The target is a Proteobacterial (Pseudomonadota) protein containing the intracellular domain of the magnesium transporter MgtE: MTEVEVKKTQESLQDRLAQVVELLQRQRVVEDLTHRQEGHHHDRVENLVHRQNLVELQRKLDDLHSADVAYILEALPLEERLTVWQLVKAERDGDILLEVSDSVRETLIADMDDHELLAAAKEMDADELADLAPSCRETSSMS

The starting binder is a nanobody, numbered sequentially along its chain: DVQLQASGGGSVQAGGSLRLSCVASQNIGISNRRGWYRQVPGSQRERVALIFFGLTKYAGSVEGRFTISRDNAKNSIYLQMNNLKPEDSAVYYCRAIKSEIYWGQGTQVTVSS

Co-folded model of the target and the binder:
């Protein structure tokens, strides 16, 4: 395989991250503009734009492997990270939690309720749960 | 540094309604995740409602009865609680996320049989 194919693969993941960031920034810009203008009609147009952008974002996340979603979560600041996390389908939570660093995992778990945590843990075997025990322990102690 | 002020708690009879308010000390941004949580003594804090980008999510136990909303001009979110039940009694907290996680002071909701 040539170095060109390797570059195309790396650029594709970076391109997907940039697209996720752009969609998140579009949402913020639209809401900032409507917040400043005391809009009378902004509700209907704003809702349609938000819906289209969120559907596109969810579709892009659905097409990524769990390791690629983890890469995106690692790259995002806290607010955007948790927004993307909420848009990921719940059945993928366990796989993604195993792929992220300990520090990112803690931020994701802290945003999950107990029902969501139990559902994710049911998809893990004993070795996988043992690997996550430090993060889960911190969440339990915060109750 | 952001401060959140929660208010609107109180005592009501079962079947009654309350509206909680949470005001931020500064503009948090309209894309920021905001929500309501509640805690009964001896239990873990649970997420009740979440709002971001015009999406809302609710705990199953409150869906259909509670409505989260926001007024970005007032830096505020609200929780309209209808058809209240005794099991809804708890301290309710608002939360906002930006660079850090910010919590409001709790407001007590008590629902009598």
């Amino acid at each position: 395989m040539t170095e060109v194919e390797v570059k195309k693969t790396q650029e594709s993941l970076q391109d997907r991250l940039a697209q996720v960031v752009e969609l998140l920034q579009r949402q913020r810009v639209v809401e900032d503009l409507t917040h400043r203008q005391e809009g009378h009609h902004h509700d209907r147009v704003e809702n349609l734009v938000h819906r289209q952008n969120l559907v596109e974002l969810q579709r892009k996340l659905d097409d990524l492997h769990s390791a690629d979603v983890a890469y995106i979560l690692e790259a995002l600041p806290l607010e955007e990270r948790l927004t993307v996390w909420q848009l990921v389908k719940a059945e993928r939570d366990g796989d993604i939690l195993l792929e992220v660093s300990d520090s990112v995992r803690e931020t994701l778990i802290a945003d999950m309720d107990d029902h969501e945590l139990l559902a994710a843990a049911k998809e893990m075997d004993a070795d996988e749960l043992a690997d996550l025990a430090p993060s889960c322990r911190e969440t339990s102690s915060m109750s | 540094d952001v401060q959140l002020q929660a208010s609107g708690g109180g005592s009501v009879q079962a079947g009654g309604s309350l509206r909680l308010s949470c005001v931020a000390s500064q503009n948090i941004g309209i894309s920021n995740r905001r929500g309501w949580y509640r805690q009964v003594p001896g239990s873990q804090r649970e997420r009740v409602a979440l709002i971001f980008f015009g999406l809302t999510k609710y705990a199953g136990s409150v869906e259909g009865r509670f409505t989260i909303s926001r007024d970005n001009a007032k830096n505020s979110i609200y929780l309209q609680m209808n058809n209240l039940k005794p099991e809804d009694s708890a301290v309710y907290y608002c939360r906002a996320i930006k660079s850090e996680i910010y919590w409001g002071q709790g407001t007590q909701v008590t629902v009598s049989s």

The site is mostly helical. The target's Leu24, Leu54, Leu78 and Leu82 offer greasy surface, Thr83 and Gln86 are polar, and Glu31, Glu79, Asp111 and Glu116 supply negative charge. All structures and outcomes here are model predictions, untested by experiment.

Each design is compared with the parent, the best so far. Substitutions are always in the binder, and they arrive in groups, so individual effects remain inferences.

## Design 1: positions 50 and 55

With Leu50 to Val and Leu55 to Phe in CDR2, predicted affinity falls below the parent's. The leucines rest against the target's Gln86 and Leu54, respectively. Valine may be too short or phenylalanine too bulky, but the variant has no reliable pose to check.

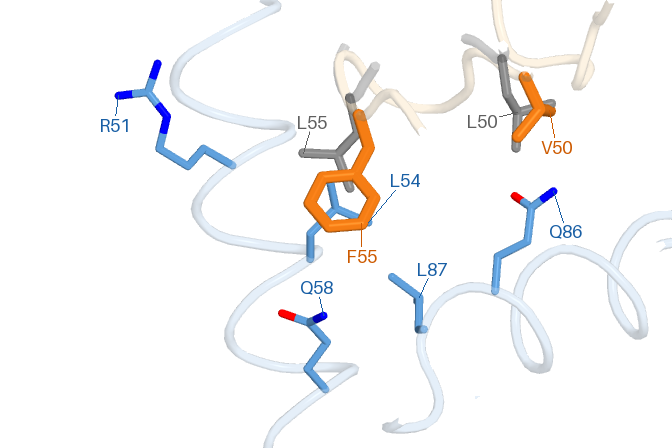
Leu50 to Val and Leu55 to Phe near target Leu54 and Gln86, with old side chains gray, new ones orange and target residues blue. In every panel, a dashed line is a polar contact in that particular model; the discussion ignores those that don't recur across predictions.

## Design 2: positions 30, 31 and 53

The predicted effect of Ile30 to Thr, Ser31 to Ile and Phe53 to Trp is roughly neutral. In CDR2, the larger ring keeps the target's Leu24, Gln27 and Thr83 and adds His50 and Leu54. In CDR1, Thr30 trades packing on target Glu31 and His35 for a backbone hydrogen bond to Arg28, while Ile31 loses serine's bonds to target Glu31 and Glu79. Gains and losses may cancel, and the parent stays.

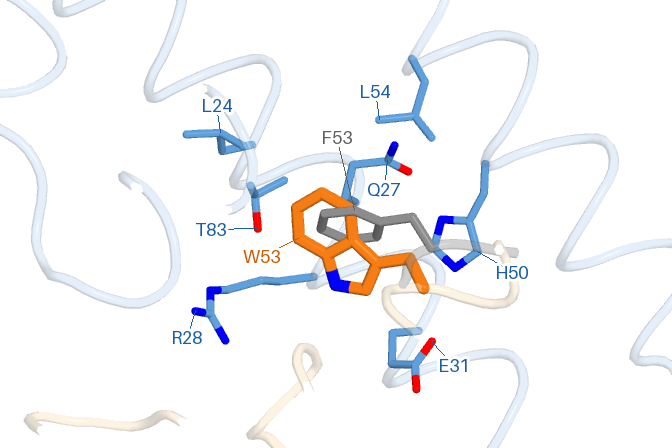
Phe53 to Trp among target Leu24, Gln27, His50, Leu54 and Thr83.

## Design 3: positions 55 and 99

Leu55 to Met and Ser99 to Ile move predicted binding downward, leaving the pose uncertain. Ser99 in CDR3 only grazes the target's Leu78. Flexible methionine may fit target Leu54 less well than leucine does.

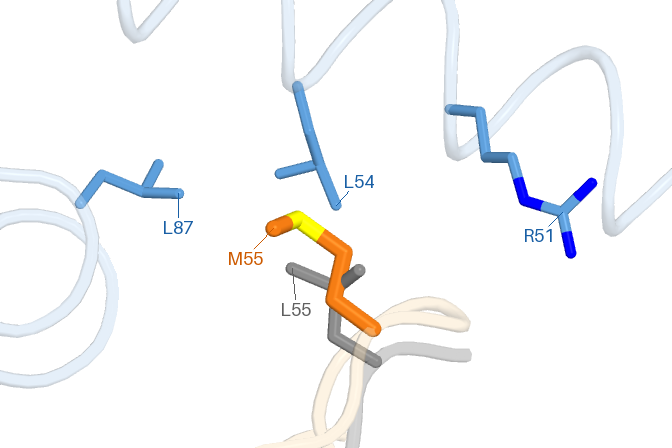
Leu55 to Met near target Arg51, Leu54 and Leu87.

## Design 4: positions 55 and 97

After Leu55 to Met and Ile97 to Leu, modelled affinity is below the parent's, with no dependable pose. Ile97 in CDR3 lies against the target's Leu78 and Leu82, where branching could matter, though Met55 is also shared with the previous loss.

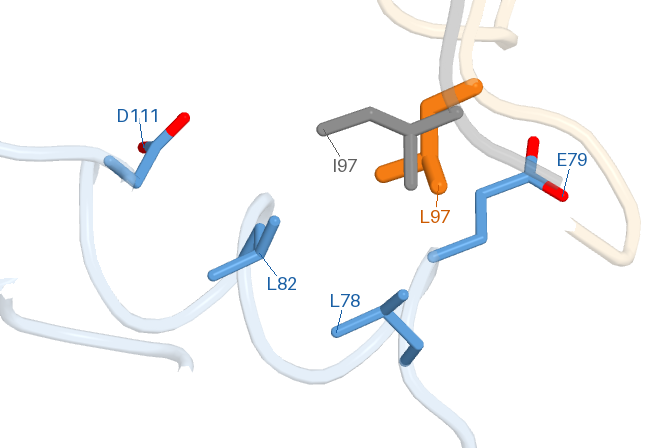
Ile97 to Leu near target Leu78 and Leu82.

## Design 5: positions 33 and 56

The computed effect of Arg33 to Asn and Thr56 to Ala is a large improvement. In CDR1, Arg33 contacts the target's Leu82 and forms a salt bridge with Asp111; the shorter Asn33 hydrogen-bonds to target Thr83 instead. Position 56 makes no lasting contact either way.

Binder Lys57 and Asn72 gain hydrogen bonds to the target's Gln86 backbone and Glu31, respectively, while Phe53 leaves target Thr83. A compact side chain may let the nanobody settle differently. This becomes the parent.

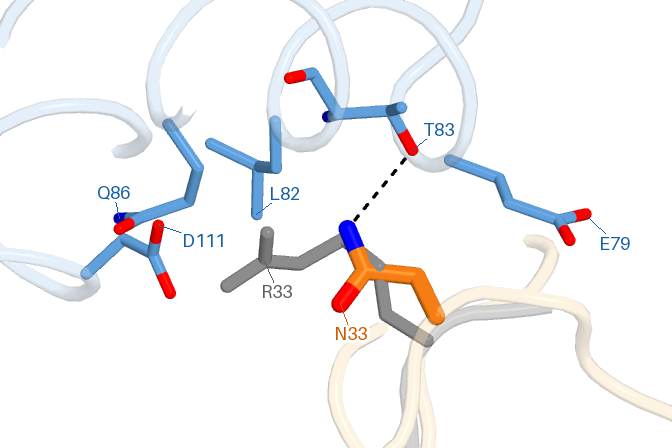
Arg33 to Asn near target Leu82, Thr83 and Asp111.

## Design 6: positions 32 and 52

Asn32 to Ile and Phe52 to Pro send predicted binding upward. Ile32 keeps the backbone hydrogen bond to the target's Glu79 and adds packing on Arg28, Glu79 and Thr83, whose carbon atoms can accommodate a greasy neighbor. Pro52 gives up the ring's packing on target Thr83 and Gln86, but may stiffen CDR2. Binder Arg34 gains a salt bridge to target Glu31. Both substitutions carry forward.

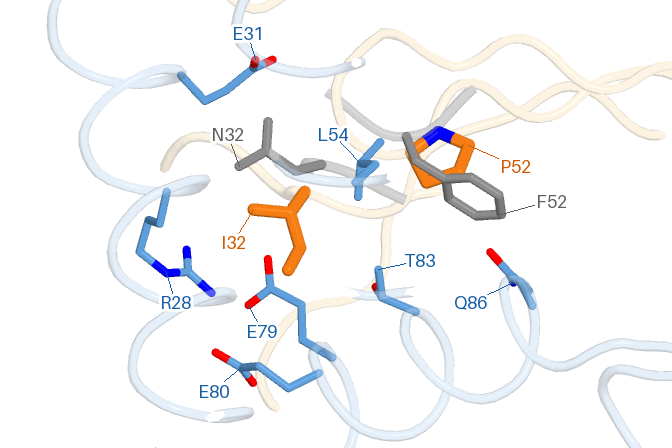
Asn32 to Ile and Phe52 to Pro near target Arg28, Glu79, Thr83 and Gln86.

## Design 7: positions 31 and 33

With Ser31 to Asn and Asn33 to Leu, expected affinity stands below the parent's. Asn33 now hydrogen-bonds to both Thr83 and Gln86 of the target, which leucine's side chain cannot do. Asn31 picks up Thr83, apparently without compensating, and binder Ile32 loses its backbone bond to target Glu79.

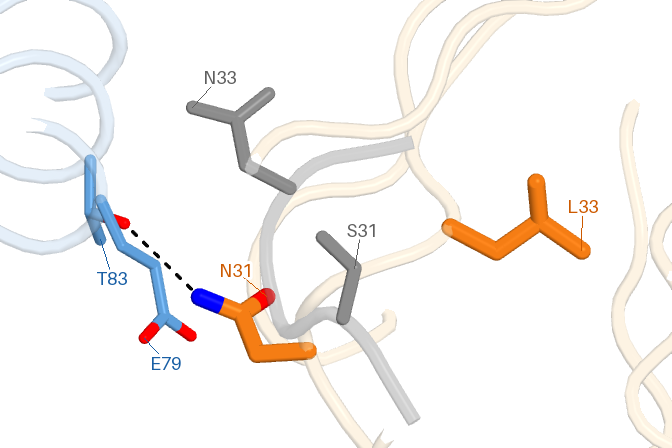
Ser31 to Asn and Asn33 to Leu near target Glu79 and Thr83, with the old binder laid onto the new pose.

## Design 8: positions 31, 33 and 53

The predicted effect of Ser31 to Asn, Asn33 to His and Phe53 to His is a large reduction, with no trustworthy pose. Histidine may miss Asn33's hydrogen bonds, and it offers less greasy surface than Phe53 to the target's Gln27, His50 and Leu54.

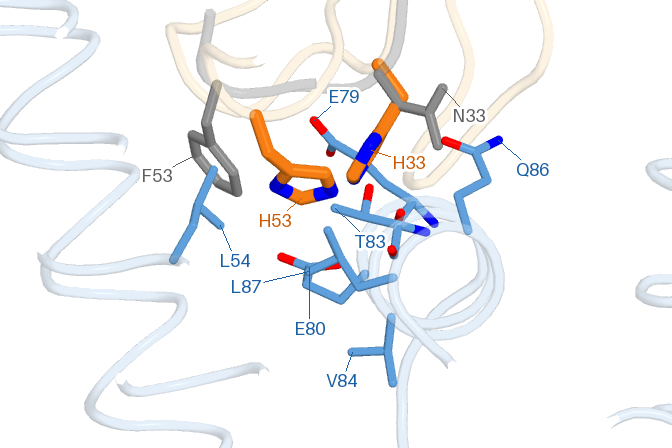
Asn33 to His and Phe53 to His, laid onto the parent's pose near target Leu54, Thr83 and Gln86.

## Design 9: positions 32 and 98

Ile32 to Leu and Lys98 to Gly push modelled binding downward. Leu32 keeps the backbone bond but shifts its packing from the target's Glu79 and Thr83 toward Gln27. In CDR3, glycine removes an unfavorable charge near target Arg28, but also the salt bridge to Glu79. A looser hold on that glutamate is a plausible cause.

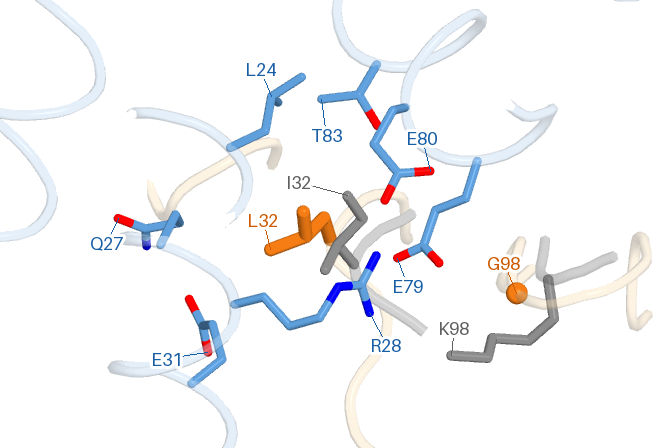
Ile32 to Leu and Lys98 to Gly near target Gln27, Arg28, Glu79 and Thr83.

## Design 10: positions 34 and 52

After Arg34 to His and Pro52 to Arg, predicted affinity is far below the parent's. Arg52 reaches the target's Gln86 and Leu87, which proline does not. However, His34 loses the salt bridge to target Glu31, and binder Asn72 also lets go of it. Those losses, or a more flexible CDR2, may outweigh the new contacts.

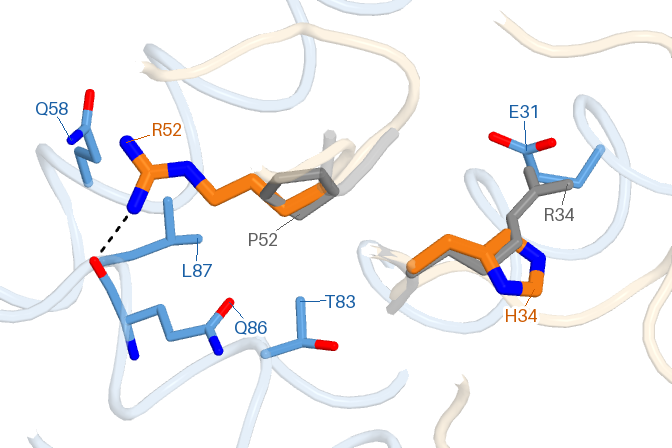
Arg34 to His and Pro52 to Arg near target Glu31, Gln86 and Leu87.

## Design 11: positions 30 and 32

The computed effect of Ile30 to Tyr and Ile32 to Glu is a reduction. Tyr30 turns glancing contacts into a hydrogen bond with the target's Glu31 and packing on His35. Glu32, though, puts negative charge beside that same glutamate, probably a repulsive pairing, and binder Arg34's salt bridge disappears.

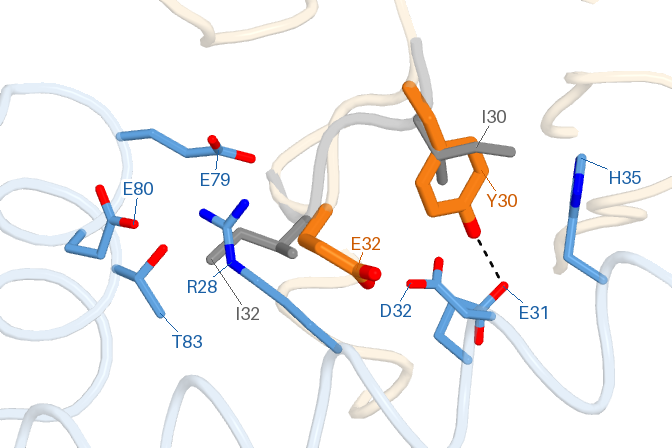
Ile30 to Tyr and Ile32 to Glu near target Arg28, Glu31 and His35.

## Design 12: positions 31 and 32

Ser31 to Lys and Ile32 to Tyr drive predicted binding sharply downward, and the pose is unresolved. Ser31 only brushes the target's Glu79, whereas Ile32 sits among Arg28, Glu79 and Thr83, a space tyrosine may overfill.

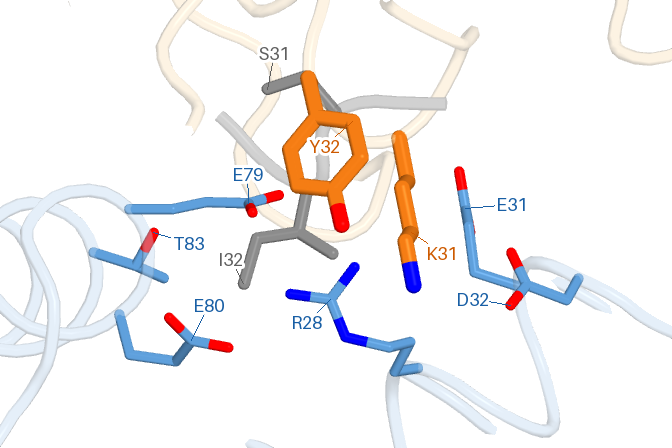
Ser31 to Lys and Ile32 to Tyr, laid onto the parent's pose near target Arg28, Glu79 and Thr83.

## Design 13: positions 33, 54 and 57

With Asn33 to Ser, Gly54 to Leu and Lys57 to Leu, expected affinity lies far below the parent's, without a reliable pose. Serine may be too short to bridge the target's Thr83 and Gln86. In CDR2, losing glycine could strain the loop, and Lys57's bond to the target's Gln86 backbone is at risk.

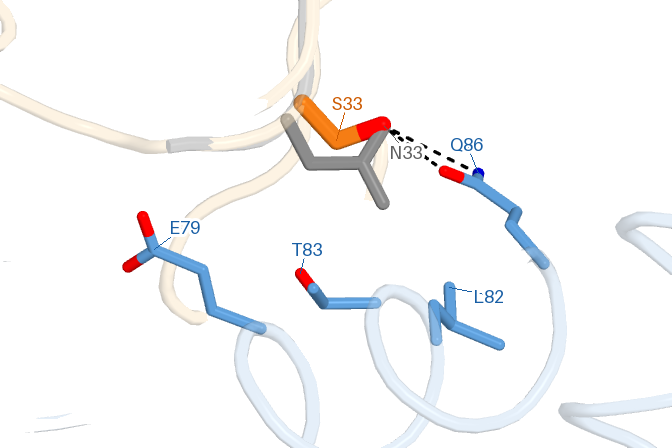
Asn33 to Ser near target Thr83 and Gln86.

## Design 14: positions 33, 99 and 100

The modelled effect of Asn33 to Pro, Ser99 to Asn and Glu100 to Asp is a steep reduction, again with an uncertain pose. The two CDR3 residues only skim the target's Leu78, so suspicion falls on proline, which lacks asparagine's hydrogen-bonding side chain.

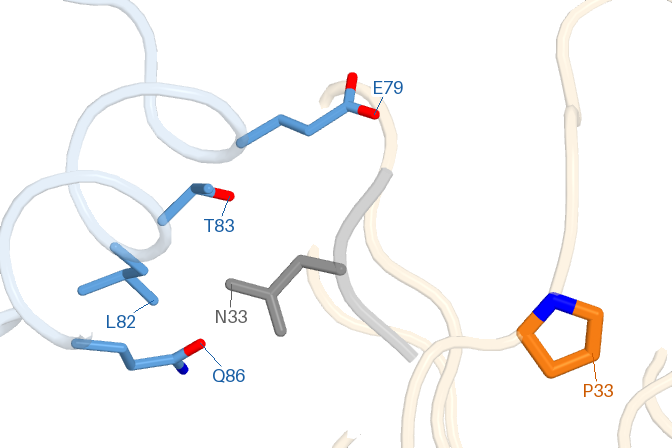
Asn33 to Pro, laid onto the parent's pose near target Thr83 and Gln86.

## Design 15: positions 30 and 52

Ile30 to Ser and Pro52 to Lys take predicted binding downward. Both positions touch the target only lightly before and after, and binder Phe53 and Ala73 even gain backbone hydrogen bonds. The contacts do not explain this result.

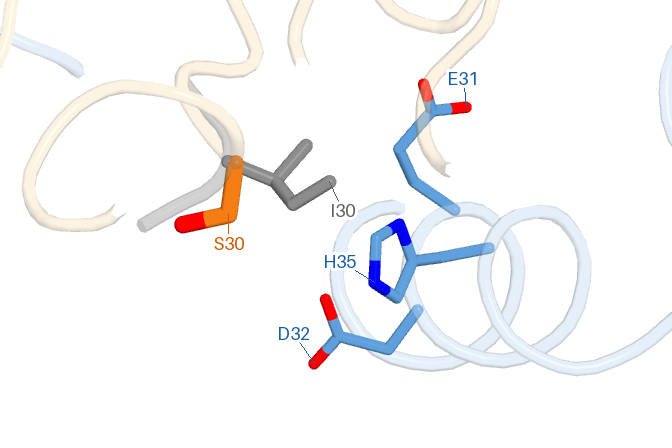
Ile30 to Ser near target Glu31, Asp32 and His35.

## Design 16: positions 31, 97 and 98

After Ser31 to Ile, Ile97 to Val and Lys98 to Arg, predicted affinity stands above the parent's. Ile31 remains peripheral, and Val97 preserves the packing on the target's Leu78, Glu79 and Leu82. Arg98 keeps the Glu79 salt bridge, adds a backbone-to-backbone hydrogen bond there, and no longer sits close to target Arg28. That may account for the gain, despite the loss of binder Arg34's salt bridge. All three carry forward.

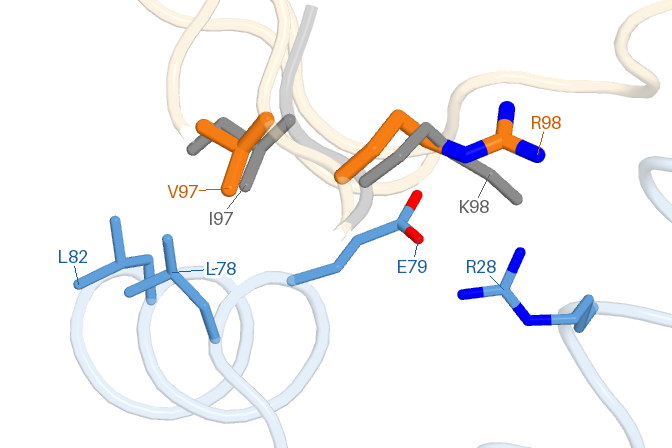
Ile97 to Val and Lys98 to Arg near target Arg28, Leu78, Glu79 and Leu82.

## Design 17: positions 50 and 53

The predicted effect of Leu50 to Gln and Phe53 to His is a large reduction, with no convincing pose. Leu50 rests on the target's Gln86, and Phe53 spans Leu24, Gln27, Glu31, Leu54 and Thr83. Making both more polar probably weakens this packing.

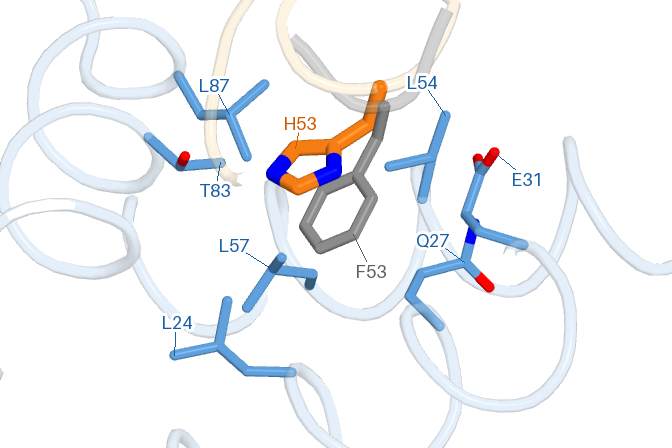
Phe53 to His, laid onto the parent's pose near target Leu24, Gln27, Leu54 and Thr83.

## What this target wants

Design 16 is the best overall, with a confidently modelled interface and predicted binding far better than at the start: DVQLQASGGGSVQAGGSLRLSCVASQNIGIIINRGWYRQVPGSQRERVALIPFGLAKYAGSVEGRFTISRDNAKNSIYLQMNNLKPEDSAVYYCRAVRSEIYWGQGTQVTVSS

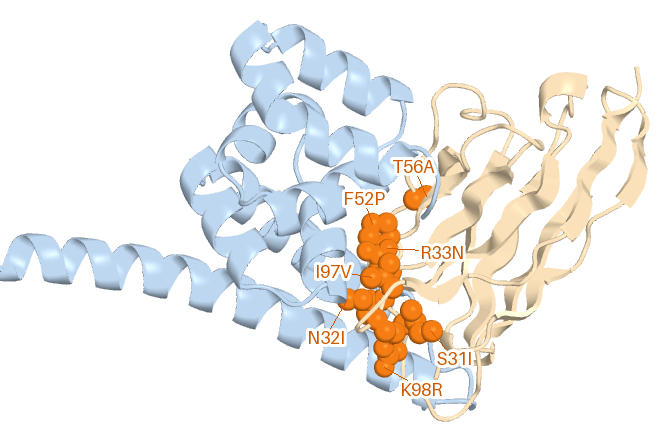
The final complex, with the target pale blue, the binder pale orange and changed side chains as orange spheres.

The predictions favor a compact CDR1 against the target's Glu79, Thr83 and Gln86, with isoleucine at binder position 32 for packing and asparagine at 33 for hydrogen bonds. In CDR2, they favor Leu50, Pro52 and a large aromatic at 53 covering target Leu24 and Leu54. In CDR3, they favor a branched hydrophobe at 97 on target Leu78 and Leu82, and a positive charge at 98 facing Glu79.

Around this core, binder Arg47, Arg70 and Arg95 pair with the target's acidic residues, while Lys57 and Asn72 add hydrogen bonds. Though no substitution was tested alone, the predictions argue against negative charge or a bulky ring at 32, replacing Asn33 or Leu55, long basic residues at 52, and histidine at 53.